# Editing a minibinder against a DUF2750 protein

The starting design is a 72-residue minibinder that lays its β-strands against helices and loops of the target, a DUF2750 domain-containing protein from Pseudomonadaceae.

Target: MIYTVTQKEIEQVSALDGPARYVHFIKQVTDSEQVWGLHTTGGWASAGNEGVEAFPLWPHPEYAKLQAQGQWQNYVPEPIELEAFLDEWLPAMQDKLVQLAIFPVGNFQAVIVPASQLLQDIKAELQYYE

Starting binder: MEITSLEELKEFIESLKKEFDEVKIKEDGDNITATFYKDGKLVISIFTYRPSVIIQFYEDGMFKLSKIFKLN

Predicted starting complex, target first:
């Protein structure tokens, strides 16, 4: 069951800066054991600019849904189970040099990290809950 | 210069401030976030996620790269 976020919480968390959203993301995905991307029949949404490929991620579908605008207008939130994300996705992304854009909100700057750093940070948080 | 402690990171941030037009610094316990602006555009973002320090560099407001290192 996906936990419910209130409109007040959405507004408060979305107003955090990138580093604070990064911390929030790590805590939420370790608790829910899911990460969320945006997906369409053509594949997963990608964020990036010249020379940087980044995969955008959110801790809850409501946040991802808010970013389904413009180039991502026809995308919908899609979960990735945390175990598969850690064991399969992040290692593959590291090999392909695909970075992760964590919790993008509108034009606000997101934290962008290589897959190895995100893997390390999530695993470190998991040790507190095991 | 090699930064290996939170105190050295804080010293680095303070010395870096004078090179920029606006700097925003937030501290919460052992965590620090600093963002550095020139001509109204973000140039450097530094934040801690213990034990890591993540520095993001920007050109013309666009992300270019990250440098990551660990504190002792």
């Amino acid at each position: 069951m996906i936990y419910t976020v209130t409109q007040k919480e959405i507004e408060q968390v979305s107003a955090l800066d990138g580093p604070a959203r990064y911390v929030h993301f790590i805590k939420q995905v370790t608790d829910s054991e899911q990460v969320w991307g945006l997906h369409t029949t053509g594949g997963w949404a990608s964020a990036g600019n010249e020379g940087v490929e980044a995969f955008p991620l959110w801790p809850h579908p409501e946040y991802a849904k808010l970013q389904a605008q413009g180039q991502w207008q026809n995308y919908v939130p899609e979960p990735i189970e945390l175990e598969a994300f850690l064991d399969e996705w992040l290692p593959a992304m590291q090999d392909k040099l695909v970075q992760l854009a964590i919790f993008p909100v509108g034009n606000f700057q997101a934290v962008i990290v290589p897959a190895s750093q995100l893997l390390q940070d999530i695993k470190a948080e998991l040790q507190y809950y095991e | 210069m090699e930064i290996t402690s939170l105190e050295e990171l804080k010293e680095f941030i303070e010395s870096l401030k004078k090179e920029f037009d606006e700097v925003k610094i937030k501290e919460d316990g052992d965590n620090i976030t600093a963002t550095f602006y020139k001509d109204g555009k973000l140039v450097i973002s530094i934040f801690t996620y213990r034990p890591s320090v993540i520095i993001q560099f920007y050109e013309d407001g666009m992300f270019k790269l990250s440098k990551i290192f660990k504190l002792n």

The binder's third strand meets the target's Pro19, Tyr22 and Val23, while its fourth and fifth follow the target from Val111 to Gln120. All complexes here are computer models, so every outcome is a prediction rather than a measurement.

Each design edits the baseline, the best binder so far. Edited residues belong to the binder, and the residues they contact belong to the target.

## Tyr49His/Tyr58Ile

Problem: Tyr49, on the third strand, rests against Tyr22, Val23, Ile26 and Asp121, while Tyr58 grazes Gln109 and Ala110. Can smaller residues replace them?

Solution: The pair is predicted to bind worse, and no reliable pose emerges. Histidine may cover the largely nonpolar patch less well.

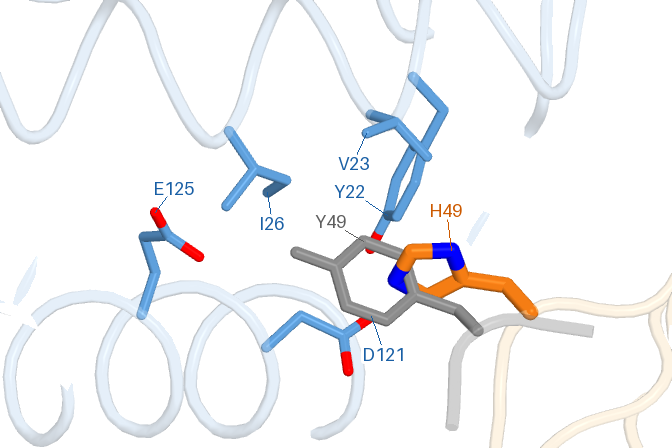
Tyr49His (old side chain gray, new orange) beside the target's Tyr22, Val23, Ile26 and Asp121 (blue). Throughout, dashed lines are the polar contacts of just the one model drawn; the discussion ignores those that don't recur across predictions.

## Phe47Tyr/Tyr49Lys

Problem: Phe47, on the same strand as Tyr49, contacts Pro19 and Val111. What happens with a hydroxyl at 47 and a positive charge at 49?

Solution: Affinity is expected to fall, with placement uncertain. Lysine could pair with Asp121, but that may not repay the lost ring.

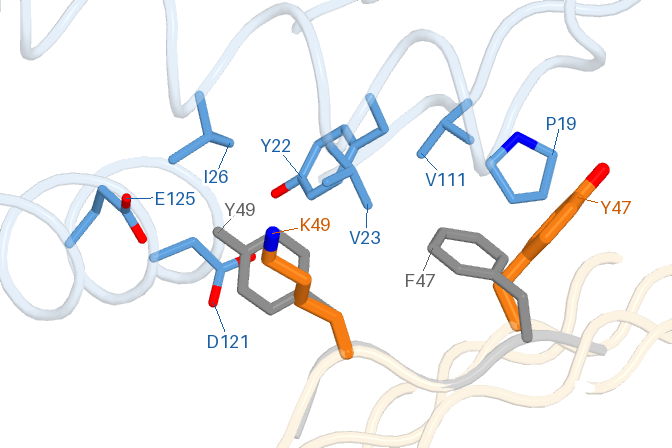
Phe47Tyr/Tyr49Lys laid onto the baseline pose, near the target's Pro19, Tyr22, Val111 and Asp121.

## Tyr49Val/Gln56Tyr

Problem: Gln56, on the fourth strand, lies against Val111. Can a ring here offset shrinking Tyr49 on its helical patch?

Solution: The trade is computed to be unfavorable and leaves no dependable pose. Valine may reach too little, or tyrosine may crowd the loop.

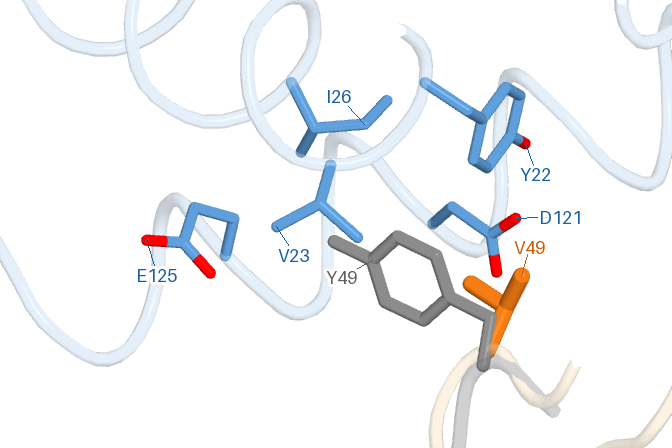
Tyr49Val laid onto the baseline pose, facing the target's Tyr22, Val23 and Ile26.

## Phe47Trp/Tyr58Phe/Met62Gly

Problem: These edits enlarge the ring on Pro19, remove a hydroxyl near Gln109, and delete the side chain touching Asn49. How does the binder fare?

Solution: It is predicted to bind worse, without a clear docking position. Tryptophan could be too bulky, and glycine could loosen the fifth strand.

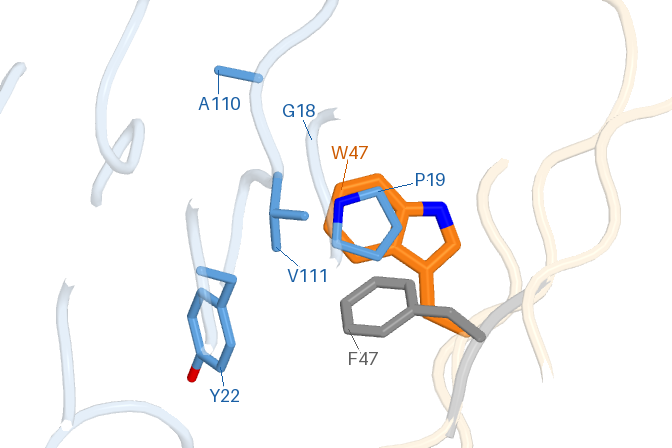
Phe47Trp laid onto the baseline pose, by the target's Pro19, Tyr22 and Val111.

## Tyr49Met/Gly61Gln/Met62Leu

Problem: Tyr49 covers the Tyr22 patch, Met62 meets Asn49, and Gly61 sits in a loop without lasting contact. Do methionine, leucine and glutamine, respectively, suit these spots?

Solution: Together they are expected to reduce affinity, and the pose is unresolved. Flexible methionine may substitute poorly for a flat ring, or the loop may need glycine.

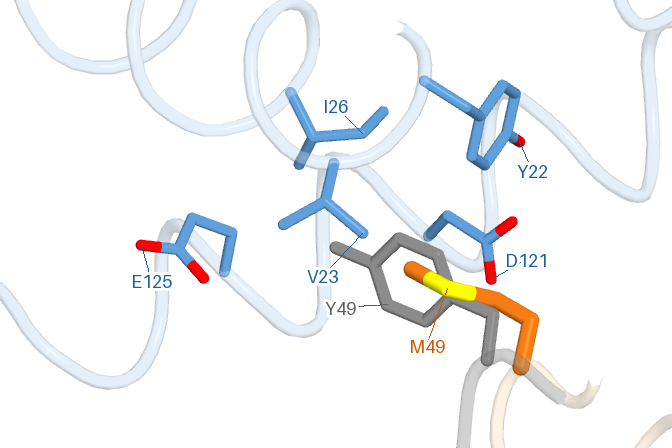
Tyr49Met near the target's Tyr22, Val23, Ile26 and Asp121.

## Leu42Met/Ser66Val/Lys70Gln

Problem: Leu42 leans on Gln109. On the fifth strand, Ser66 hydrogen-bonds to the Ile112 backbone and Lys70 to Gln120. What follows from replacing all three?

Solution: This design is predicted to bind far better and becomes the baseline. Its new contacts are light: Met42 with Gln109, Val66 with Gln99, Ile112 and Pro114, and Gln70 with Gln117 and Gln120. They hardly explain the gain. Valine favors strands and may suit its nonpolar neighbors, but no edit is tested alone.

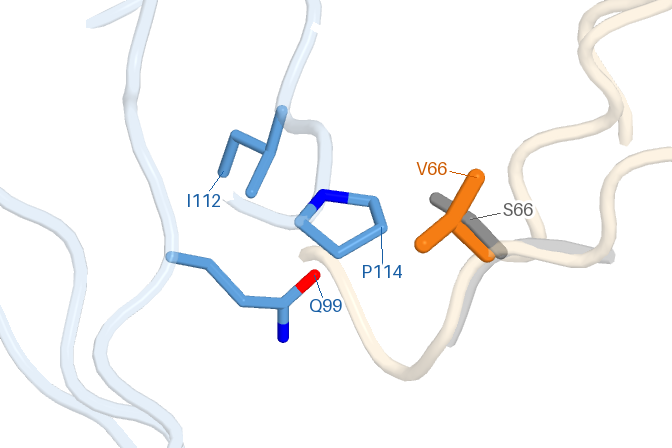
Ser66Val beside the target's Gln99, Ile112 and Pro114.

## Phe63Ile/Gln70Ser

Problem: On the fifth strand, Phe63 presses against Val52 and Ile112, and Gln70 brushes Gln117 and Gln120. Can both shrink?

Solution: A large loss of affinity is predicted, and no convincing complex forms. Isoleucine may fail to span both nonpolar partners, and serine may fall short of the glutamines.

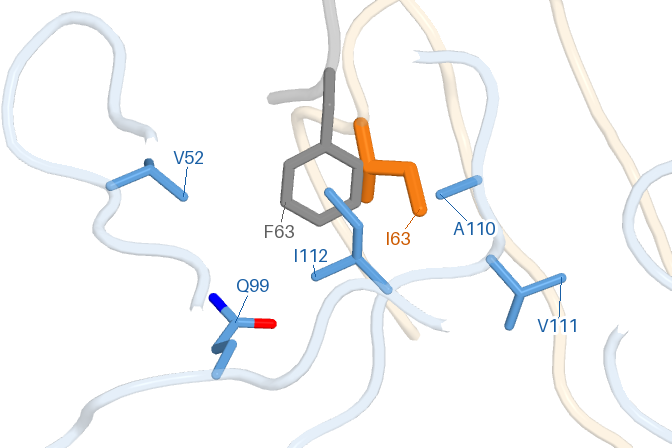
Phe63Ile near the target's Val52, Gln99 and Ile112.

## Tyr49Phe/Gln56Tyr

Problem: Gln56 now hydrogen-bonds to the Ile112 backbone as well as touching Val111. What if it becomes aromatic while Tyr49, near Asp121, loses its hydroxyl?

Solution: The combination is computed to be strongly unfavorable, with no trustworthy pose. Tyrosine at 56 may disrupt the backbone bond, so the cost of the missing hydroxyl remains unknown.

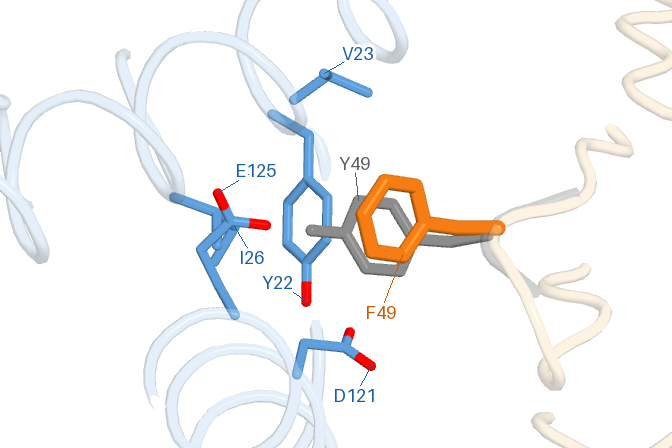
Tyr49Phe laid onto the baseline pose, facing the target's Tyr22, Val23 and Asp121.

## Lys26Arg/Gln56Ile

Problem: Lys26, on the first strand, forms a salt bridge with Asp17. How do arginine here and isoleucine at 56, beside Val111 and Ile112, perform?

Solution: Predicted binding is much worse, and placement is unclear. Arginine keeps the charge, so suspicion falls on isoleucine, whose side chain cannot hydrogen-bond.

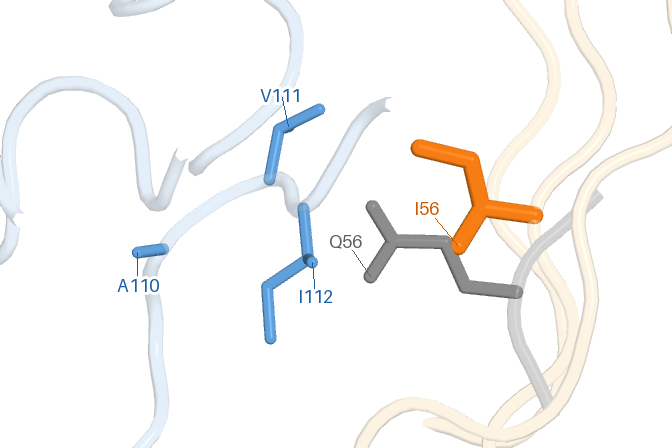
Gln56Ile alongside the target's Ala110, Val111 and Ile112.

## Phe47Tyr/Met62Phe/Lys64Val

Problem: Phe47 now contacts Pro19, Tyr22 and Val111. Met62 skims Asn49, and Lys64 pairs with Glu50. What do two new aromatics and a valine bring?

Solution: They are expected to reduce affinity sharply and give no settled pose. Valine cannot keep the salt bridge, and tyrosine may push a hydroxyl into nonpolar surroundings.

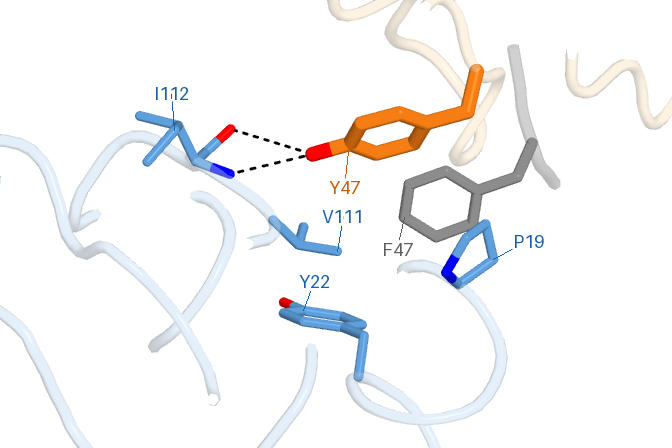
Phe47Tyr among the target's Pro19, Tyr22, Val111 and Ile112.

## Phe47Arg/Pro51Ile/Phe63Gln

Problem: Phe47 and Phe63 both touch Val111 or Ile112, and loop residue Pro51 just reaches Gln120. Can the rings turn polar while proline becomes isoleucine?

Solution: The result is computed to be highly unfavorable, with no reliable arrangement. Arginine and glutamine are probably costly to bury against these hydrophobic residues.

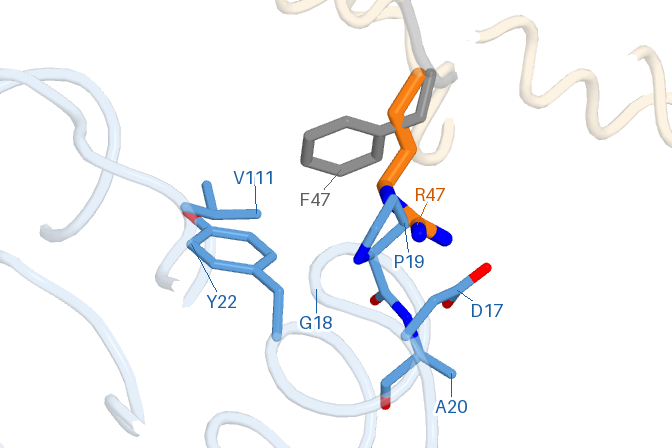
Phe47Arg laid onto the baseline pose, near the target's Asp17, Pro19, Tyr22 and Val111.

## Tyr49Leu/Phe63Met

Problem: Tyr49 covers Val23 and its neighbors, and Phe63 covers Val52 and Ile112. Will nonaromatic hydrophobic residues serve?

Solution: The design is predicted to bind far worse, and its pose is indeterminate. Shape probably matters alongside hydrophobicity at one or both sites.

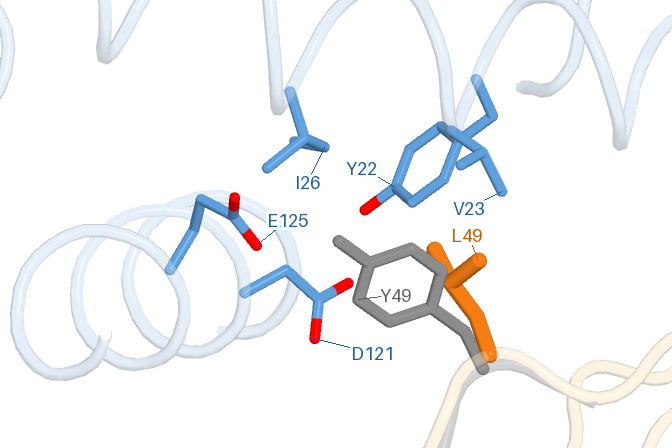
Tyr49Leu laid onto the baseline pose, by the target's Tyr22, Val23 and Ile26.

## Pro51Ala/Ser52Phe

Problem: Ser52, just after Pro51 and its light touch on Gln120, hydrogen-bonds to Gln117 and Gln120. How does an alanine and phenylalanine pair compare?

Solution: Expected affinity drops steeply, with no credible pose. Phenylalanine cannot make serine's bonds, and losing proline may relax the loop.

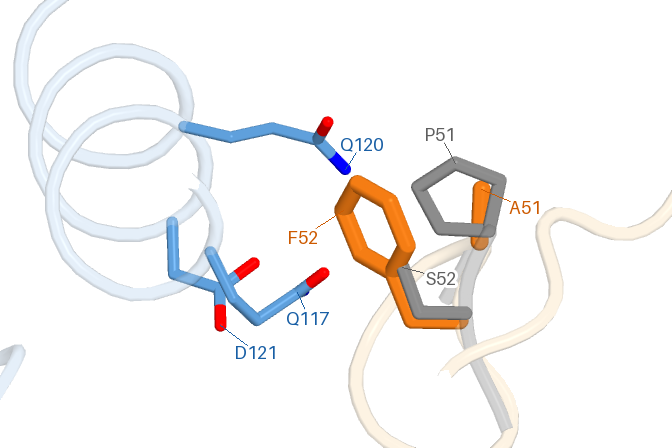
Pro51Ala/Ser52Phe laid onto the baseline pose, near the target's Gln117, Gln120 and Asp121.

## Gln56Asn/Ile68Val

Problem: Gln56 bonds to the Ile112 backbone, and Ile68, on the fifth strand, lies against Pro114 and Gln117. What if each loses one carbon?

Solution: The pair is expected to enhance affinity and becomes the baseline. Asn56 keeps the bond and now packs against Ile112 instead of Val111, while Val68 retains both partners. The binder's Phe63 gains Gln99, and its Val66 settles onto Pro114. Shorter side chains may let the sheet sit closer.

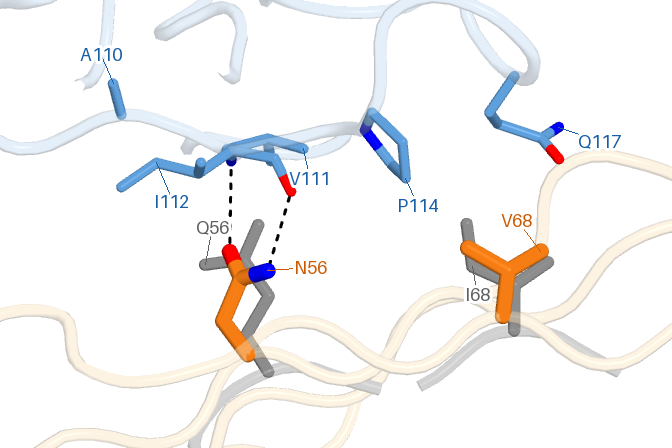
Gln56Asn/Ile68Val along the target's Val111, Ile112, Pro114 and Gln117.

## Phe47Met/Asn56Trp

Problem: Phe47 contacts Pro19, Tyr22 and Val111, and Asn56 holds Ile112. Can the aromatic bulk move from 47 to 56?

Solution: Binding is predicted to be much worse, with the pose unresolved. Tryptophan may crowd the target's loop, and methionine may underfill the neighboring site.

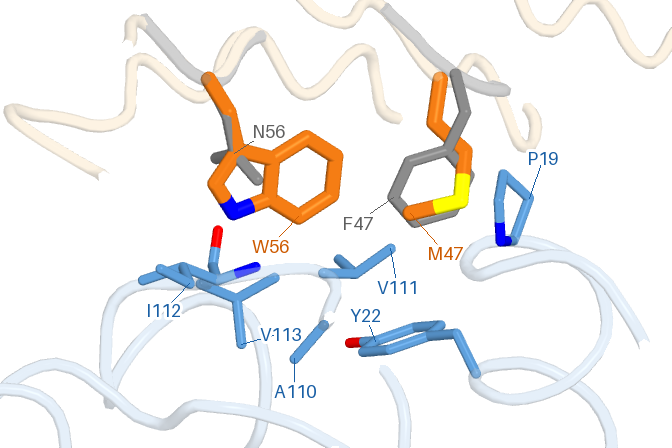
Phe47Met/Asn56Trp laid onto the baseline pose, near the target's Pro19, Tyr22, Val111 and Ile112.

## Thr33Val/Asn56His

Problem: Thr33, on the second strand, touches Pro19. How does valine fare there, with histidine replacing Asn56 at the Ile112 backbone?

Solution: The edits are computed to be unfavorable. Val33 still touches Pro19, and His56 keeps the bond while contacting Val111 and Ile112. The binder's Tyr58 gains Gln109, but its Ile54 loses Gln117 and its Phe63 loses Gln99. The larger histidine may shift the sheet.

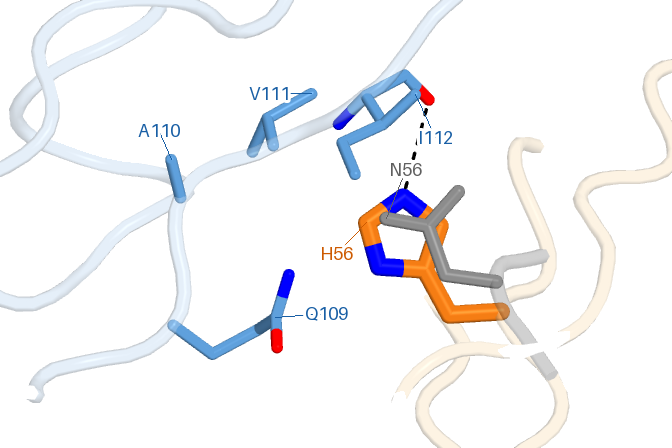
Asn56His beside the target's Gln109, Val111 and Ile112.

## Thr33Val/Lys67Glu

Problem: What if the same edit beside Pro19 accompanies a charge reversal at Lys67, a fifth-strand residue without persistent target contact?

Solution: This is expected to reduce affinity. Val33 keeps Pro19 and Glu67 finds no steady partner, so contacts do not explain the loss. Both designs with valine at 33 lose ground, hinting that threonine is preferable.

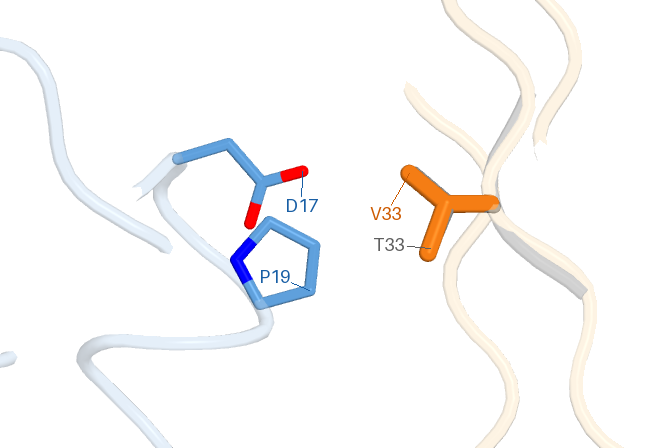
Thr33Val near the target's Asp17 and Pro19.

## What this target wants

The best design carries Leu42Met/Gln56Asn/Ser66Val/Ile68Val/Lys70Gln. It has a confidently modeled interface and is predicted to bind far better than the start.

Final binder: MEITSLEELKEFIESLKKEFDEVKIKEDGDNITATFYKDGKMVISIFTYRPSVIINFYEDGMFKLVKVFQLN

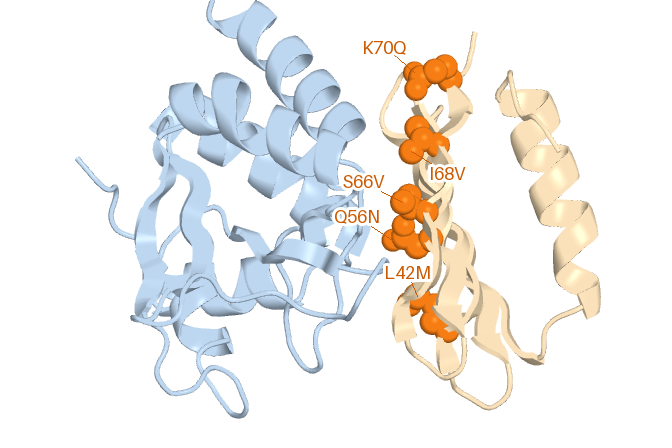
The final complex, with the target pale blue, the binder pale orange and the changed side chains as orange spheres.

The predictions favor three aromatic residues on the binder: Phe47 against the target's Pro19, Tyr22 and Val111, Tyr49 against Tyr22, Val23 and Asp121, and Phe63 against Val52, Gln99 and Ile112. Beside them, they favor compact hydrophobic residues, with Ile54 on Val113 and Gln117, and Val66 and Val68 on Pro114.

The favored polar contacts are uncharged: a short amide, Asn56, bonds to the target's Ile112 backbone, Ser52 to Gln117 and Gln120, and Gln70 to Gln120. Thr33 stays against Pro19.

The models argue against replacing the three rings, putting bulky or purely nonpolar side chains at 56, or placing a large hydrophobic residue at 52. Because every design combines edits, each single-position preference remains an inference.